The starting design is an antibody Fv set against a ferric uptake regulator, a Fur family transcriptional regulator from Bacteroidota. All structures and binding outcomes here are computed predictions, not measurements.

Target sequence: MEATAEKKYEQVLVKNGLKRTGARLKVLDILSQRDSATSQPYLETVIGKETDRVTLYRILKTFEEKGIIHRILDNNGTANYAICSSSCSEHDHHDEHVHFNCSNCEKVFCIDDVKIPTIKIPEGFTPTQMNLVVTGICKDCNALLD

Starting design: VH: EVQLQQSGPELVQPGASVKISCKTSGYRFNLWITHWVKQSHGKSLEWIGGIDPDNGDASYKQSFKDKATLTVDKSSSTAYMELNSLTSEDSAVYYCATLSLRYWGQGTLVTVSA VL: DILLTQSPAILSVSPGERVSFSCRASQSIGFNLHWFQQRINGSPRLLIEYAIFLRSGIPSRFSGSGSGTDFTLTINSVESEDIADYYCQQVSGSPTTFGSGTKLEIK

Predicted complex (target, then binder):
Amino acid sequence: MEATAEKKYEQVLVKNGLKRTGARLKVLDILSQRDSATSQPYLETVIGKETDRVTLYRILKTFEEKGIIHRILDNNGTANYAICSSSCSEHDHHDEHVHFNCSNCEKVFCIDDVKIPTIKIPEGFTPTQMNLVVTGICKDCNALLD
Amino acid sequence: EVQLQQSGPELVQPGASVKISCKTSGYRFNLWITHWVKQSHGKSLEWIGGIDPDNGDASYKQSFKDKATLTVDKSSSTAYMELNSLTSEDSAVYYCATLSLRYWGQGTLVTVSA
Amino acid sequence: DILLTQSPAILSVSPGERVSFSCRASQSIGFNLHWFQQRINGSPRLLIEYAIFLRSGIPSRFSGSGSGTDFTLTINSVESEDIADYYCQQVSGSPTTFGSGTKLEIK
Repeated sequence: MEATAEKKYEQVLVKNGLKRTGARLKVLDILSQRDSATSQPYLETVIGKETDRVTLYRILKTFEEKGIIHRILDNNGTANYAICSSSCSEHDHHDEHVHFNCSNCEKVFCIDDVKIPTIKIPEGFTPTQMNLVVTGICKDCNALLD
Repeated sequence: EVQLQQSGPELVQPGASVKISCKTSGYRFNLWITHWVKQSHGKSLEWIGGIDPDNGDASYKQSFKDKATLTVDKSSSTAYMELNSLTSEDSAVYYCATLSLRYWGQGTLVTVSA
Repeated sequence: DILLTQSPAILSVSPGERVSFSCRASQSIGFNLHWFQQRINGSPRLLIEYAIFLRSGIPSRFSGSGSGTDFTLTINSVESEDIADYYCQQVSGSPTTFGSGTKLEIK
């Protein structure tokens, strides 16, 4: 883990009132190194013996609750996690998200520059979150088909 | 589309300095460390250092601490590397890269004349 | 610094053959190894992350294996576009380091 990156991750933890631990820093490092969402099996493999599954689950849950990451299910129902695209602030991490599930490589992408249309919800319903999931062929997989 | 566009080739004399630019687009510049990598002719890649654009914090490989200076301009989403006191050993292609080395600039050839 | 030793320096094969590239680390790095391709006059291109995970958009003929100190990149049926230099990179220690490379030539 590079020193500049470690300092950046430490600031994320401090900003969110979380104690620095090696496991938390490692999870942030892995998630920050990817341009797509990261599956739980991928995280378990890369972390290896450093952190057990229960501890990893608790770290991911805490990070999700703090708005540091968000959770997305892929086409197989497997949980995937991504660093939130907005500033890492607890108050703004309930933002609407567009996700793209690739049917070819099965990766999950967060599409930050596309806005979910405003939808009027019927009276009596209180929305707490809105996600738009698009399934298709991602940019990288389309390049292979050419 | 993520793009890193580097400044053009440099031909310089020994003892001079050069400043290479890396103009970025298509991603959130402030969220990703910008890395710099050296590749001498016919040789492998060597990491020089990285800079966090959000606060300007940089780290360097020990052998480059007195050779390279990394800076950023947040308003133009541009990273810079300055190389000082150039010698023939500094002749190389220099790359900027980001998103954990998934996206690379086209490289900048620096040639230090003998 | 963590040393990465790549062997052989040059691989020369015919199209359609299976080839393997070796990378050995001077100490255990777990899965913290990436593989890059660099074509002539090109920038490095990430192929495999964390030893075994194929990057989206990379052809399925590429695969990675190994952990700890011994790592292998495999092309199961080499194509002419695969002519390139191949590098491993470790991301376990600071500073990050690269192997010396293996050049793939096609007859």

Numbering is sequential along each chain and follows no antibody scheme. The heavy chain covers the target's N-terminal region, with Ile33 against target Thr4 and Ala5, and Asp52 and Asp57 paired with target Lys8 and Lys7, respectively. CDR-H3 meets target Gln33 to Asp35. Light-chain Tyr50 and Phe53 rest on the helix bearing target Tyr42, while CDR-L3 reaches target Met1 and Glu2.

When heavy-chain Ser100Gly and light-chain Phe31Lys are introduced, the predicted complex with the target is tighter. Ser100 in CDR-H3 lies against target Gln33, which the glycine only grazes. In CDR-L1, the lysine keeps the phenylalanine's contact with target Thr45. Elsewhere, heavy-chain Trp32 reaches target Gln33, and the heavy-chain Gly50 backbone and Asn55 gain hydrogen bonds to target Thr4 and Gln11, while light-chain Pro59 leaves target Leu144. Glycine may let the loop settle differently, but neither edit can be credited alone. Both are carried forward as the running best.

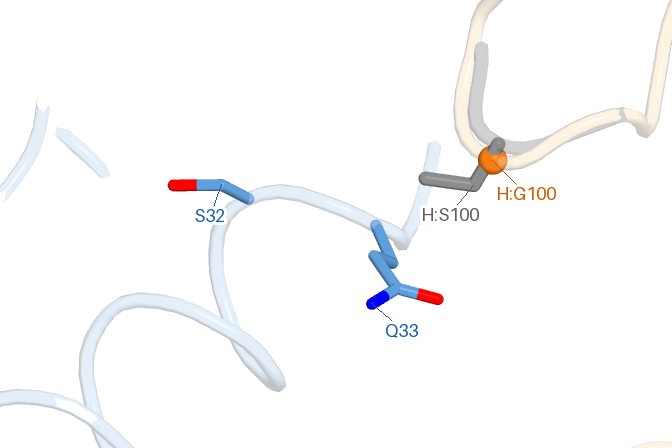
Heavy-chain Ser100Gly beside target Ser32 and Gln33, with the old side chain gray, the new one orange and target residues blue. Each close-up shows one of several predicted models, with close polar atoms joined by dashes; the text counts only contacts that most of the models share.

The candidate with heavy-chain Asp57Ser and light-chain Tyr50Lys is expected to lose a great deal of affinity for the target. In the running best, Asp57 in CDR-H2 forms a salt bridge with target Lys7, and Tyr50 in CDR-L2 lies against target Tyr42 and Val46. The candidate cannot be placed reliably, so its contacts are unknown. Removing a charge pair or putting a charge on a hydrophobic patch could each be responsible. Neither edit is kept.

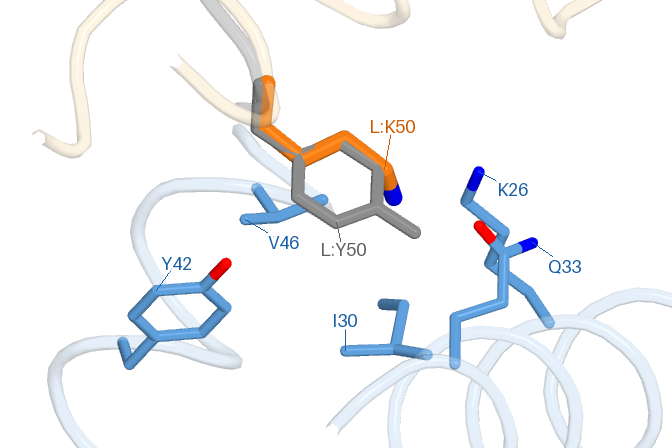
Light-chain Tyr50Lys, laid onto the earlier design's pose, with target Ile30, Tyr42 and Val46.

Judged against the running best, heavy-chain Arg28His with light-chain Ser56Lys confers greatly diminished predicted binding. Arg28 in CDR-H1 only skims target Ser85 and Asp112, whereas Ser56 in CDR-L2 sits against target Lys107 and hydrogen-bonds to target Asp140. A long, positive side chain might crowd that site or repel the target lysine, but no dependable structure emerges and the edits are not separated. Both are dropped.

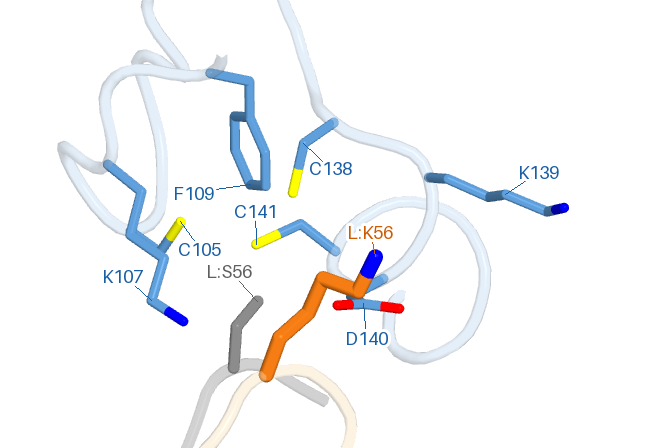
Light-chain Ser56Lys, laid onto the earlier design's pose, with target Lys107, Lys139 and Asp140.

The candidate with light-chain Glu49Asp and Thr96Lys is predicted to bind the target far worse. Framework Glu49 makes a salt bridge with target Arg34 and a hydrogen bond to target Tyr42, and aspartate may be too short to do the same. Thr96 in CDR-L3 has no consistent contact in the running best, though a lysine there might not fit. With the candidate's placement uncertain, either explanation stays open. The running best stands.

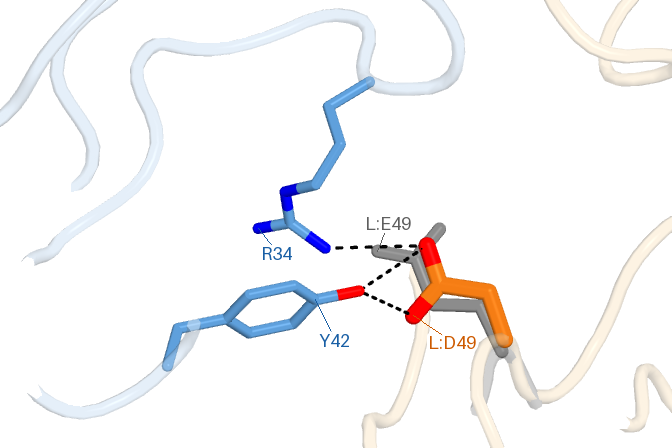
Light-chain Glu49Asp with target Arg34 and Tyr42.

When heavy-chain Asp57Arg is introduced alone, the modelled complex is much weaker. The acid paired with target Lys7 becomes a larger, positive residue, and no trustworthy binding geometry results. Repulsion near target Lys7 and Lys8 is a reasonable inference. A preference for acid here also fits the earlier serine candidate, although that one includes another edit. The aspartate stays.

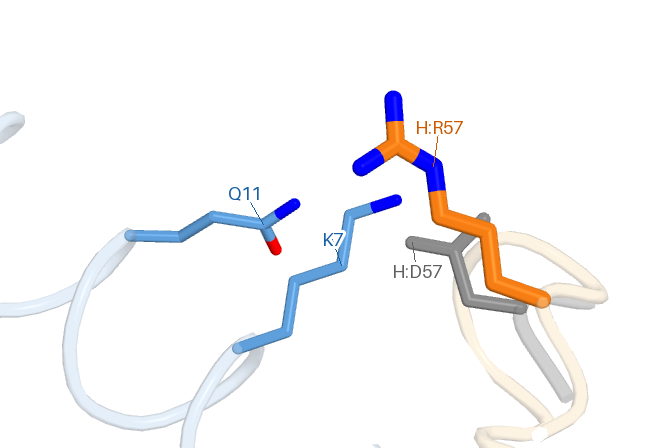
Heavy-chain Asp57Arg, laid onto the earlier design's pose, with target Lys7 and Gln11.

The heavy-chain Leu99Gln candidate is expected to gain affinity for the target. Both side chains at this CDR-H3 position only brush target Gln33 and Asp35, and the new contact is elsewhere, between heavy-chain His35 and target Glu2. An amide may suit these polar neighbors better than leucine does, but the contacts do not clearly explain the gain. The edit joins the running best.

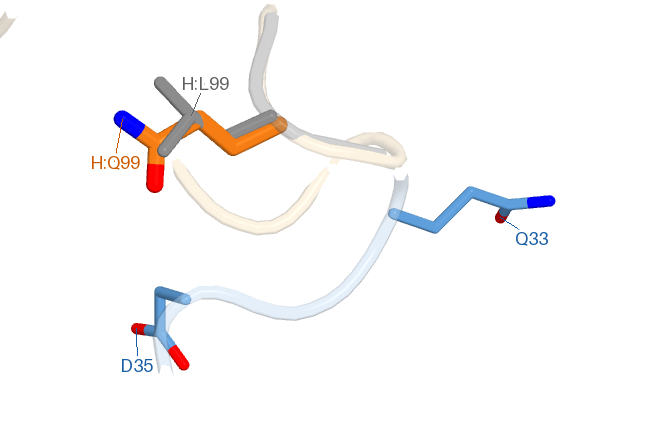
Heavy-chain Leu99Gln with target Gln33 and Asp35.

Judged against the running best, heavy-chain Trp32Arg confers improved predicted binding. The CDR-H1 tryptophan rests on target Ser32 and Gln33, while the arginine gives up that packing and makes only glancing contact with target Lys8. Heavy-chain Gln99 now settles against target Gln33 and hydrogen-bonds to its backbone, and the heavy-chain Asn30 backbone bonds to target Lys8. Heavy-chain Arg102 also loses its close approach to the like-charged target Arg34, though some packing on target Glu2 and Thr4 goes too. Removing the bulky ring plausibly lets its neighbors fit better. The edit is carried forward.

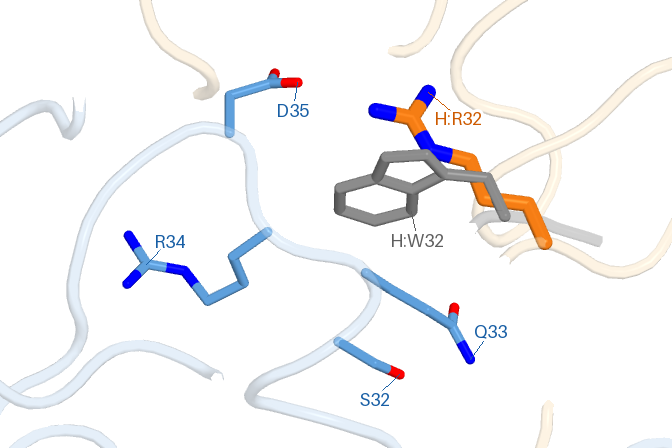
Heavy-chain Trp32Arg with target Ser32, Gln33, Arg34 and Asp35.

The heavy-chain Arg102Ser candidate binds the target about as well as the running best, by prediction. The CDR-H3 arginine hydrogen-bonds to the backbone and side chain of target Gln33, which serine hardly reaches. The salt bridge from heavy-chain Asp57 to target Lys7 and the hydrogen bond from light-chain Ser56 to target Asp140 also disappear. New heavy-chain contacts with target Glu2, Gln11 and Ser85 may compensate. The edit is not kept.

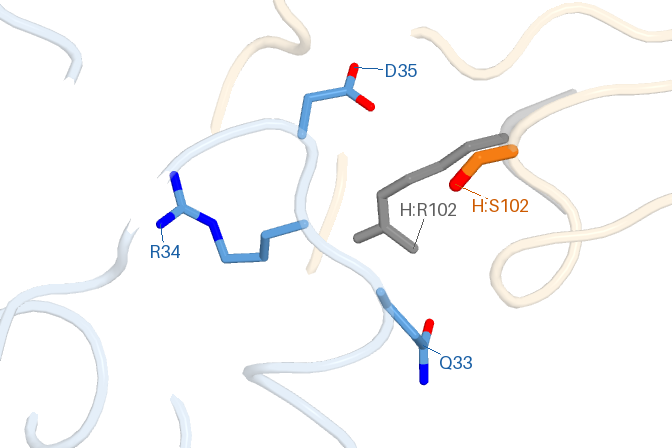
Heavy-chain Arg102Ser with target Gln33, Arg34 and Asp35.

When light-chain Tyr50Phe is introduced, the computed strength of the complex is essentially no different. Either ring lies against target Ile30, Tyr42 and Val46, suggesting that the hydroxyl adds little. Contacts around target Glu2 rearrange, and the salt bridge to target Lys7 again lapses without a net cost. The running best keeps its tyrosine.

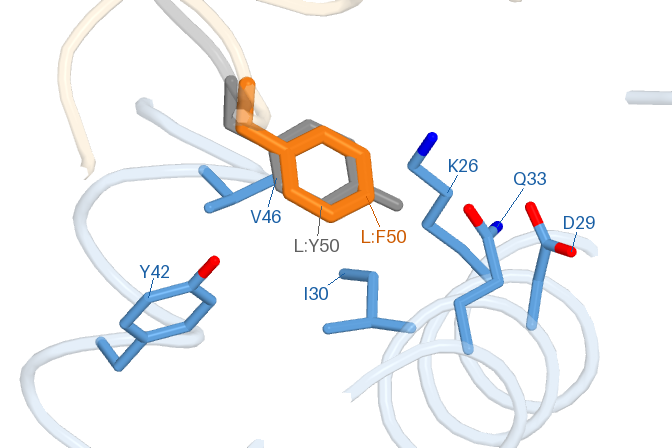
Light-chain Tyr50Phe with target Ile30, Tyr42 and Val46.

The light-chain Tyr50Ile candidate is expected to lose affinity for the target. Isoleucine still touches target Tyr42 and Val46 but trades Ile30 for Thr45. Light-chain Asn32 loses its hydrogen bond to target Lys26, light-chain Phe53 leaves target Val46, and light-chain Glu49 comes close to the like-charged target Asp35. Together with the phenylalanine result, this suggests that the patch suits a flat aromatic ring better than a branched aliphatic group. The edit is dropped.

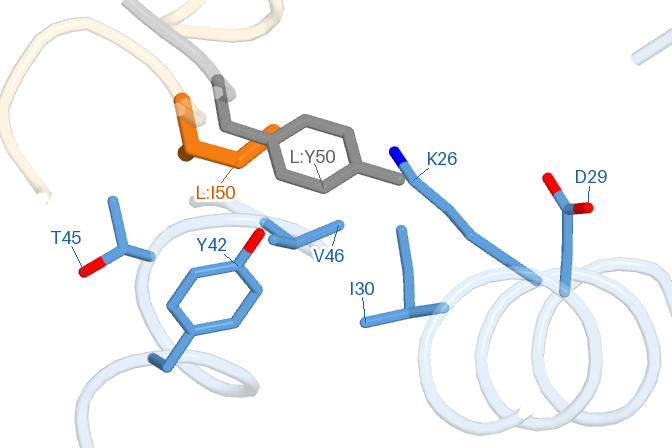
Light-chain Tyr50Ile with target Ile30, Tyr42, Thr45 and Val46.

Judged against the running best, heavy-chain Arg28Asn confers no appreciable change in predicted binding. Arginine just skims target Ser85 and Ser86, and asparagine makes no lasting contact, as would fit a position at the rim of the interface. The running best is unchanged.

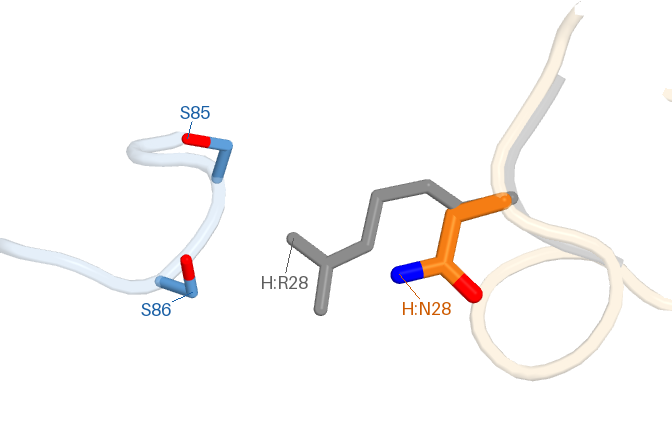
Heavy-chain Arg28Asn with target Ser85 and Ser86.

The heavy-chain Leu31Ala candidate is modelled to bind the target about equally well. Both side chains at this CDR-H1 position only graze target Lys8, so leucine's bulk appears to contribute little. Light-chain Ser94 and Thr96 lose their hydrogen bonds to target Glu2 without evident penalty. Leucine stays.

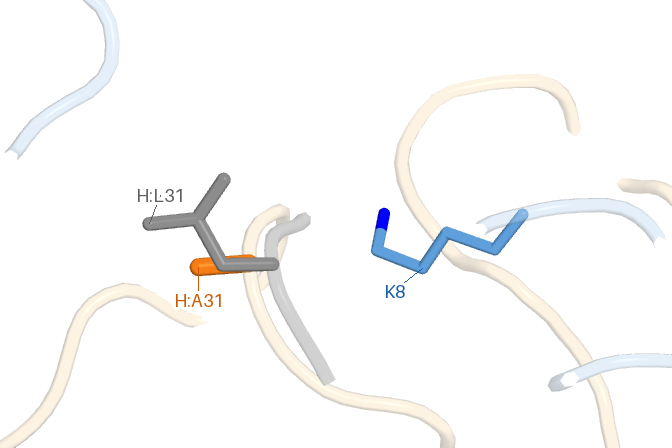
Heavy-chain Leu31Ala with target Lys8.

When heavy-chain Arg28Lys and Ile33Thr are introduced, the predicted complex is weaker. Lys28 remains marginal, near target Ser85. Ile33 in CDR-H1 nestles against target Thr4, Ala5 and Lys8, and threonine replaces that packing with a hydrogen bond to Thr4. Heavy-chain Trp47 and Asp52 also lose packing against target Glu2 and Lys8, despite new hydrogen bonds nearby. Since heavy-chain position 28 tolerates asparagine, the loss of isoleucine's hydrophobic surface is the likelier cause, though no candidate isolates it. Neither edit is kept.

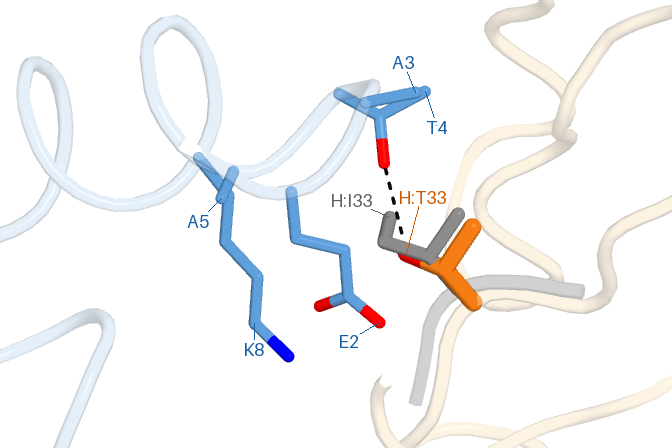
Heavy-chain Ile33Thr with target Glu2, Thr4, Ala5 and Lys8.

The heavy-chain Asp52Leu candidate is expected to lose affinity for the target. Leucine at this CDR-H2 position still lies against target Lys8 but cannot make the aspartate's salt bridge. Heavy-chain Ile33 also loses its packing on that lysine, and heavy-chain Asp57 its salt bridge to target Lys7. Packing alone seems a poor substitute for the complementary charge. The edit is dropped.

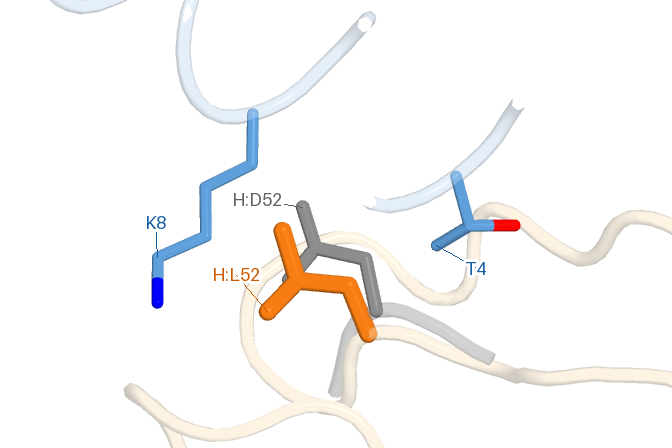
Heavy-chain Asp52Leu with target Thr4 and Lys8.

The best design overall carries heavy-chain Trp32Arg, Leu99Gln and Ser100Gly with light-chain Phe31Lys. It is predicted to bind far better than the start, with a confidently modelled interface.

Final design: VH: EVQLQQSGPELVQPGASVKISCKTSGYRFNLRITHWVKQSHGKSLEWIGGIDPDNGDASYKQSFKDKATLTVDKSSSTAYMELNSLTSEDSAVYYCATQGLRYWGQGTLVTVSA VL: DILLTQSPAILSVSPGERVSFSCRASQSIGKNLHWFQQRINGSPRLLIEYAIFLRSGIPSRFSGSGSGTDFTLTINSVESEDIADYYCQQVSGSPTTFGSGTKLEIK

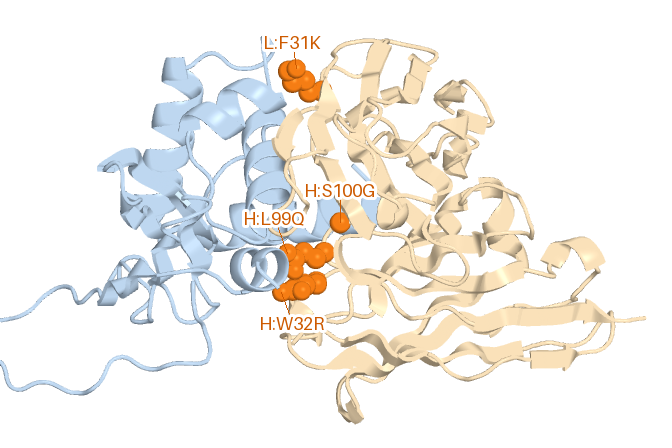
The whole final complex, with the target pale blue, the binder pale orange and side chains that differ from the start as orange spheres.

Against the target's N-terminal helix, the predictions favor acids at heavy-chain 52 and 57, facing target Lys8 and Lys7, and probably a hydrophobic residue at heavy-chain 33. Near target Gln33 and Asp35, they favor glutamine over leucine at heavy-chain 99 and arginine over tryptophan at heavy-chain 32. The target patch of Ile30, Tyr42 and Val46 prefers an aromatic ring at light-chain 50, with or without a hydroxyl. Heavy-chain Gly100 and light-chain Lys31 are supported only as a pair, and the case for keeping light-chain Glu49 and Ser56 rests on their contacts and on paired edits. Heavy-chain 28, 31 and 102 each tolerate a smaller residue. The predictions argue against leucine in place of the acid at heavy-chain 52, a branched aliphatic group at light-chain 50 and, most strongly, a positive side chain at heavy-chain 57.